The target is 7,8-dihydroneopterin aldolase from unclassified Acidobacteriota.

Target sequence: MTAATGRRPMDKILISGIDCVTAIGVTPEERTMKQRLSIDIEIWTDISRAAQHDSLKDALDYSKVAGVAMEVCRSRDFHLIETVAELTAGRILSDFPTRQVRILVRKISPVLEPRVNYVSVEIIRSR

Starting minibinder sequence: VRRLYRFYGREFADEAAEAAYLRAILRRLREYRRENWEDFRYLLSPAEYREVLRSYRRFYRAVRRRYDELKRRQQ

Folding the sequences together gives this model.
Amino acid sequence: MTAATGRRPMDKILISGIDCVTAIGVTPEERTMKQRLSIDIEIWTDISRAAQHDSLKDALDYSKVAGVAMEVCRSRDFHLIETVAELTAGRILSDFPTRQVRILVRKISPVLEPRVNYVSVEIIRSR
Amino acid sequence: VRRLYRFYGREFADEAAEAAYLRAILRRLREYRRENWEDFRYLLSPAEYREVLRSYRRFYRAVRRRYDELKRRQQ
């Protein structure tokens, strides 16, 4: 696609608040405790065809997208939420018709002092 | 003395500083339970809920054991 003019802004789909629990932390002791993560995924993709035909077969399957995040969270123990974000982004770019994705991973109610409500990482990846 | 619990690369000058930190972590663990257990009942299967509770208890007991050990040494 080389026509750079006359295009409307690229559409996106937002999937927010994907909850999972995973063993995550920099020490083995932290990883004995399952911790709550919340993941948001934003996918840039053209939705006009699905909307025009009102057809599920033309639509991005956002349940499968959310499933990828759950799969990553359950795949292994992690040290860093950065790694969860990177693996999720790579899987989305590989498996779905998109060239750009935003992943936000929040570690909810982290057990640390001083108290914070969450610690998060946000990445944007393109192919 | 082996440092059992390091969070985000945290190190302690002495055992009194470690004990103070572990006391705060025990408080935070109790808060974590209050903040999350209602949601976990809805988000997780019964098996997942039991595993999460088991993992929390293991971690709490480990932190508590280290804290109690440090307190005895300071007496």

All structures and effects on binding are computed rather than measured, and may be mistaken.

The first variant combines A47E and D68R in helix 3 of the binder, where neither original residue makes steady contact with the target. Its predicted grip is about as tight as before, and the parent sequence is retained. The new side chains also lack steady contacts, which probably explains why their charges matter little.

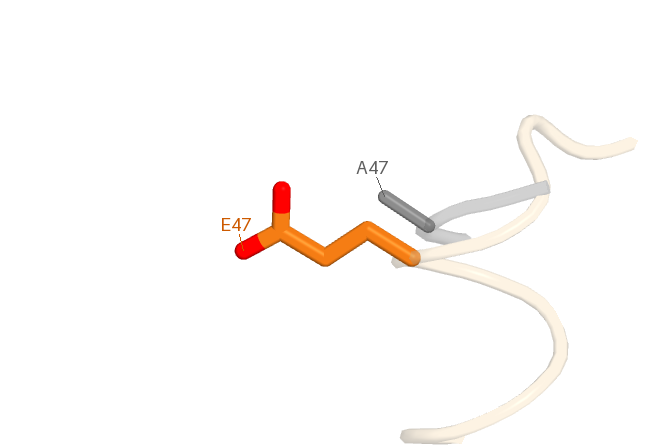
A47E, with the old side chain in gray and the new in orange; target residues, blue in other close-ups, are too distant to be drawn. Throughout, dashed lines are the polar contacts of just the one model drawn; a bond that most other predictions lack is treated as absent in the text.

D39T replaces a helix 2 aspartate that lies against target R36 and forms a salt bridge with it. Modelled binding moves neither up nor down, and the mutation is set aside. Threonine still touches R36, suggesting that the charge pair is dispensable.

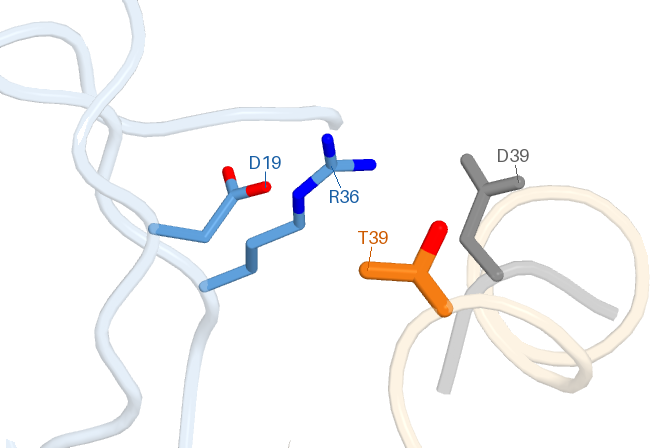
D39T beside target D19 and R36.

Y5N, E31D and S55A alter, respectively, a residue without steady target contact, a salt bridge to target R115 and a hydrogen bond to the backbone of target K34. Carrying all three, the binder is predicted to bind like the parent sequence, which stays unchanged. D31 keeps the salt bridge, A55 rests against target T32 and M33, and N5 remains off the interface. Neighbouring contacts are both gained and lost, so opposing effects may cancel.

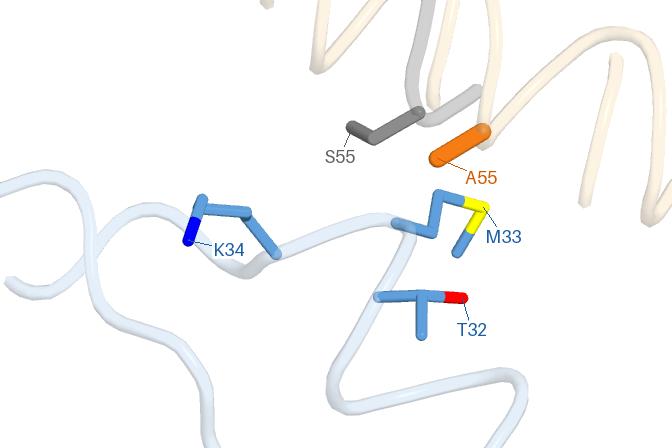
S55A with target T32, M33 and K34.

R28S, E35N and D39T all fall in helix 2. Binder R28 touches target V111 and the like-charged R115, E35 bonds with target S109 and R115, and D39 pairs with target R36. After these mutations the binder is expected to gain affinity, and it becomes the parent sequence. S28 hydrogen-bonds to the target backbone at P110 and L112, N35 keeps the S109 bond and adds a backbone hydrogen bond with R36, and T39 bonds to R36 while touching target D19. Relieved repulsion and new backbone bonds plausibly contribute, although no single mutation can be credited.

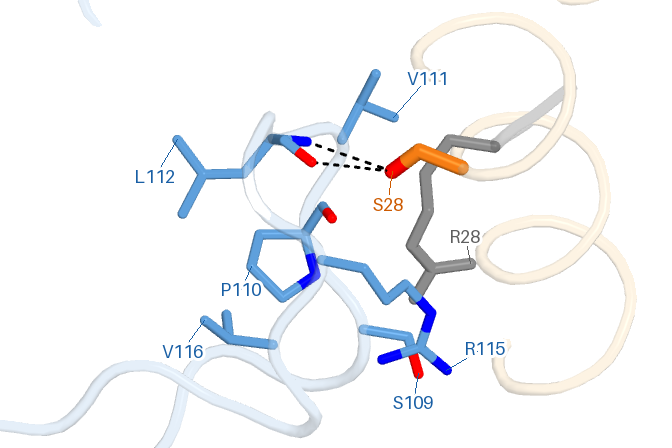
R28S among target P110, V111, L112 and R115.

F7H changes a helix 1 phenylalanine that contacts target T27 and E30. The variant's computed grip is no tighter or looser than before, and it is not kept. Histidine retains only T27, so the E30 contact appears to contribute little.

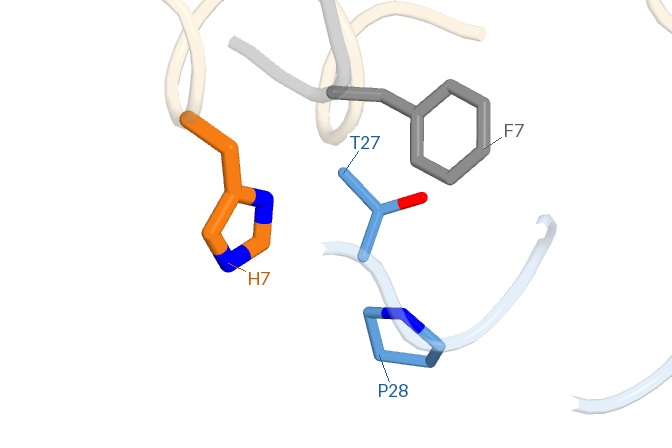
F7H near target T27 and P28, with the old binder superimposed on the new pose.

E31W and N36Y replace the glutamate paired with target R115 and an asparagine bonded to the target backbone at R36 and I108. Per the model, binding falls sharply, and both are discarded. The variant cannot be placed reliably on the target, so its contacts are unknown. Bulky rings may not fit where smaller polar groups bonded, but either mutation could be responsible.

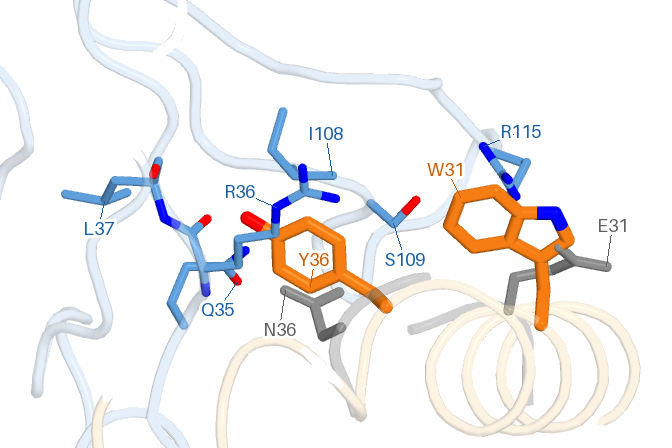
N36Y and E31W superimposed on the parent's pose, with target Q35, R36, I108, S109 and R115.

The next variant carries F7D, L29M and Y32R. Binder F7 touches target T27 and E30, while L29 and Y32 both contact target M33 and V111, and Y32 also bonds to the backbone of M33 and K34. This binder is predicted to bind worse than the parent sequence and is dropped. R32 preserves the backbone bonds and adds a bond to target Q35, but neither it nor M29 lies against M33, and D7 keeps only T27. Poorer burial of the methionine is one possible cause.

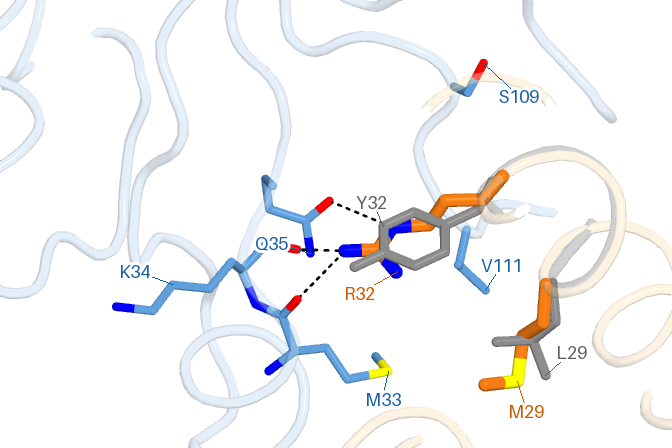
Y32R and L29M with target M33, K34, Q35 and V111.

E31D, now alone, shortens the side chain that touches and pairs with target R115. The binder shows a predicted gain in affinity, and the mutation joins the parent sequence. D31 maintains both interactions, while binder N36 and T39 gain hydrogen bonds to target Q35 and D19, respectively. The shorter acid may let helix 2 settle more favorably. Its earlier appearance in a neutral combination suggests that the benefit depends on the surrounding sequence.

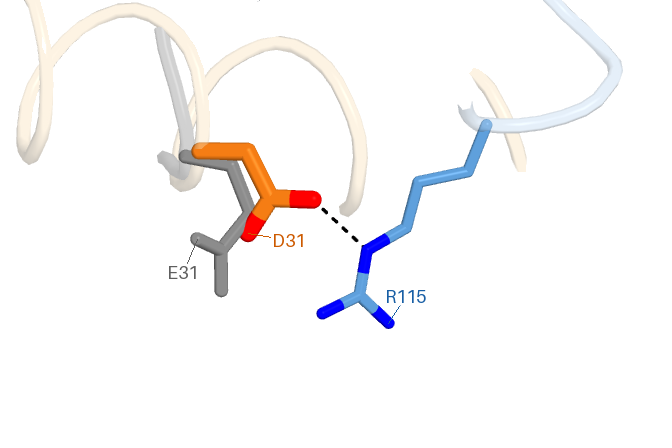
E31D beside target R115.

R10F removes a binder loop arginine that forms a salt bridge with target E113. The variant's modelled grip is looser, so arginine stays. Phenylalanine finds no lasting contact, and the loss of charge pairing is the likely cost.

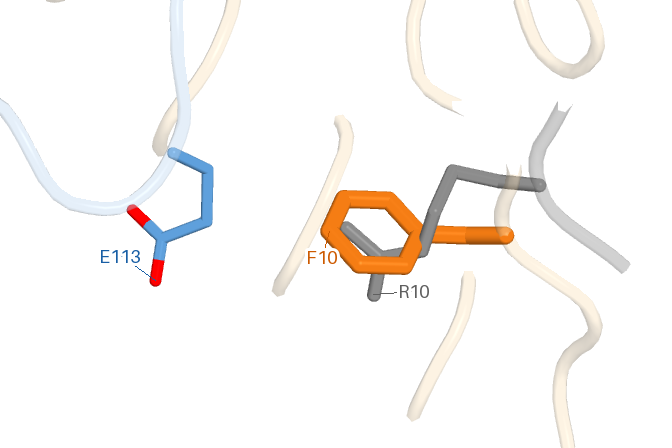
R10F beside target E113.

Y32A truncates the tyrosine that covers target M33 and V111 and bonds to the backbone of M33 and K34. Computed binding moves downward, and the mutation is rejected. Alanine touches only target S109. Together with the arginine variant, this suggests that the site benefits from a ring that both buries nonpolar surface and positions a hydrogen-bonding group.

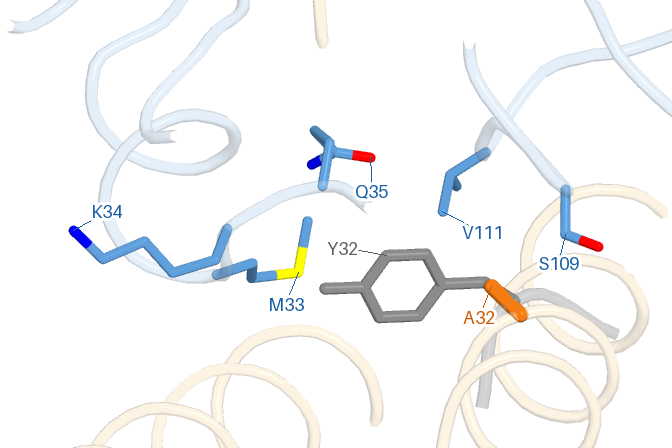
Y32A with target M33, K34, S109 and V111.

F40L exchanges a ring that spans target V21, K34, Q35 and R36 for a smaller hydrophobic group. With leucine, the binder is expected to bind less well, and the parent sequence stands. L40 reaches only V21, so hydrophobicity without the ring's breadth seems insufficient.

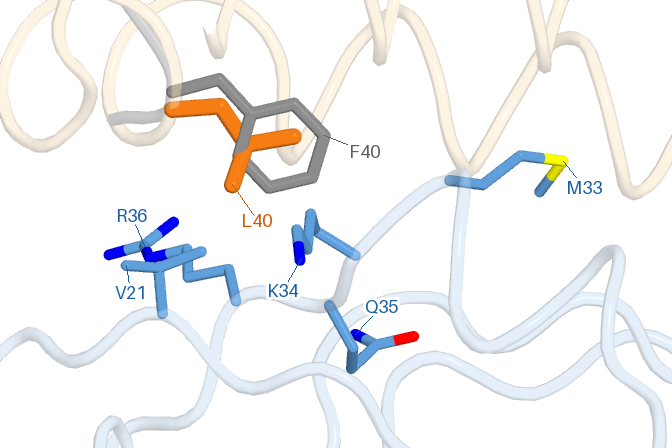
F40L with target V21, K34, Q35 and R36.

Y21F, L44I and S55E alter residues that touch, in turn, target E113, target V21, and target T32 and M33. The variant shows a predicted loss in affinity and is not carried forward. Each new side chain keeps the same partners, so the direct contacts do not explain the result, although binder N36 and T39 lose their bonds to target Q35 and D19.

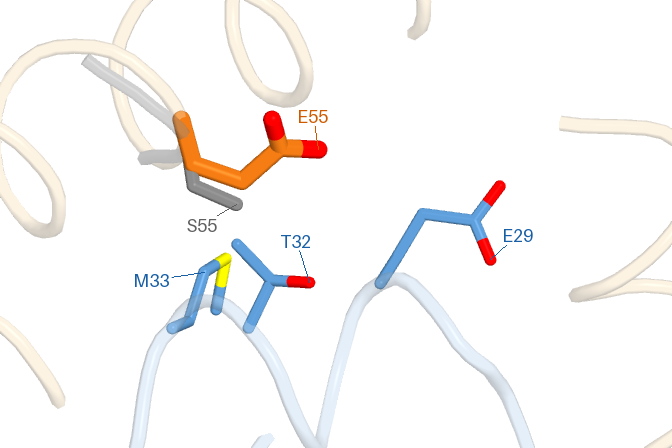
S55E near target E29, T32 and M33.

L43Q and V52T introduce polar groups where binder L43 lies along target D19, C20 and V21, and V52 meets target M33 and K34. The predicted grip tightens, and this variant becomes the parent sequence. Q43 hydrogen-bonds to the backbone of D19 and V21 while still touching C20 and V21, and T52 stays against K34. Satisfying exposed backbone groups is a plausible reason, though the two mutations are not tested separately.

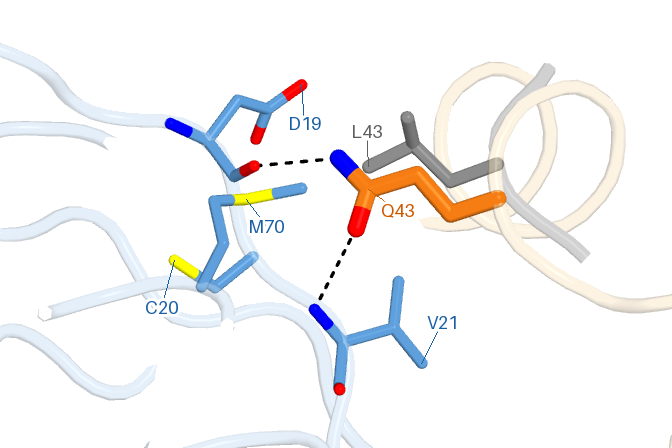
L43Q with target D19, C20, V21 and M70.

N36D places an acid where the binder's asparagine bonds to target Q35 and the backbone of target R36 and I108. Per the model, binding drops steeply, and asparagine is retained. No reliable bound arrangement emerges. Aspartate is similar in size but charged, and its side chain cannot donate hydrogen bonds, so the amide's donor role is probably critical. Loss of this amide could also account for the variant containing N36Y.

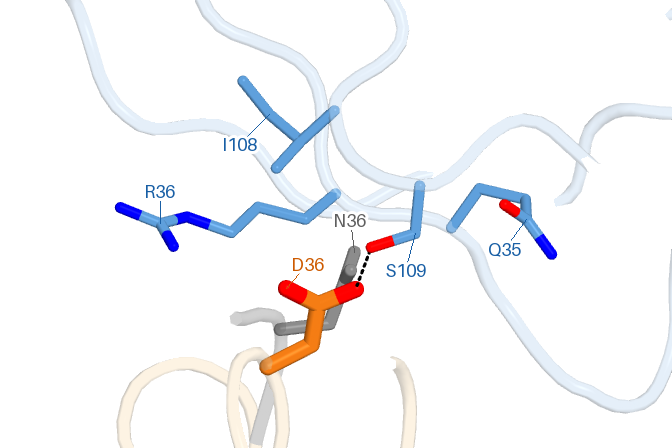
N36D with target Q35, R36, I108 and S109.

E51A removes a helix 3 glutamate that has no steady target partner. Carrying it, the binder is predicted to bind like the parent sequence, which is kept. Alanine likewise has no partner, consistent with a peripheral position.

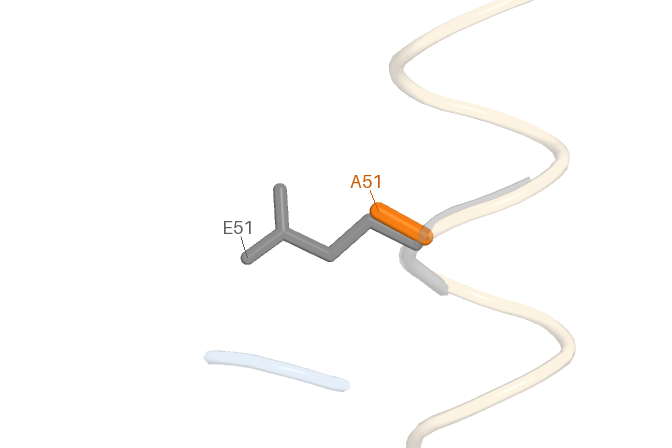
E51A, with no target residue near enough to be drawn.

A24G, Y42R and S55A change an alanine touching target E113, a tyrosine without steady target contact, and a serine that bonds to target T32 and touches T32 and M33. After these mutations the binder is expected to gain affinity, and all three are kept. G24 only grazes E113, R42 stays off the interface, and A55 remains against T32 and M33 without the hydrogen bond. Binder I25 gains contact with target L112 and E113, and binder E51 with T32. A closer fit may underlie the gain, which cannot be assigned to one mutation.

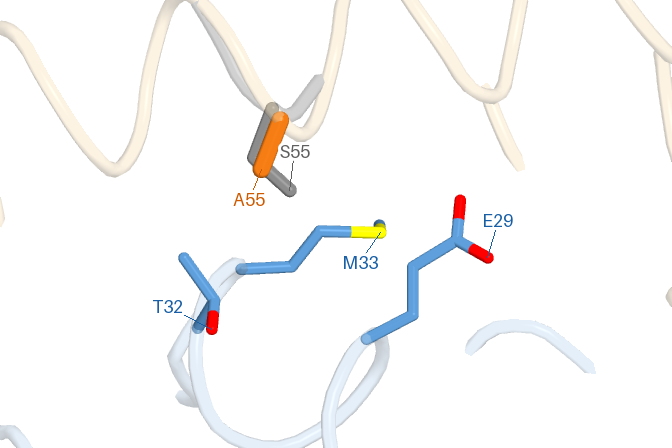
S55A with target E29, T32 and M33.

This last variant is the best overall, with a confidently modelled interface and predicted binding far better than that of the starting design. It carries A24G, R28S, E31D, E35N, D39T, Y42R, L43Q, V52T and S55A.

Final sequence: VRRLYRFYGREFADEAAEAAYLRGILRSLRDYRRNNWETFRRQLSPAEYRETLRAYRRFYRAVRRRYDELKRRQQ

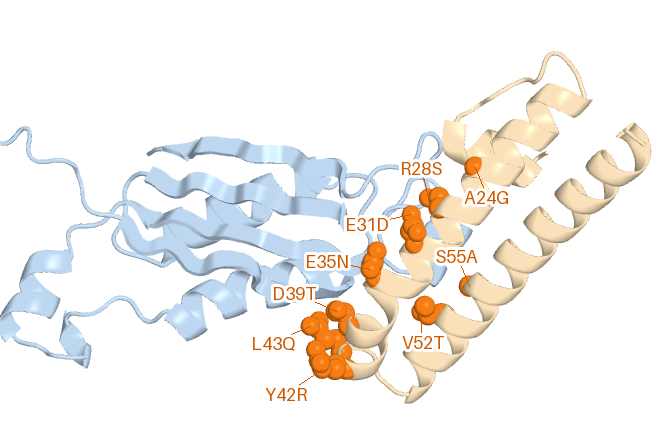
The final complex, with the target in pale blue, the binder in pale orange and side chains that differ from the start as orange spheres.

The predictions favor a binder whose helix 2 combines hydrogen bonds to the target backbone with broad aromatic contacts. The clearest preferences are an asparagine at binder position 36, bonding to target R36 and I108, a tyrosine at 32 over target M33 and V111, and a phenylalanine at 40 spanning target V21 and K34 to R36. The neutral polar binder residues S28, N35, T39 and Q43 extend the hydrogen-bond network, although their support comes from combined mutations. Among charged residues, the predictions favor a short acid at 31 facing target R115 and an arginine at 10, even though its salt bridge to target E113 is not a steady feature of the final model. They disfavor an acid at 36, smaller side chains at 32 or 40, the pairing of bulky aromatics at 31 and 36, and possibly a positive charge at 28 beside target R115.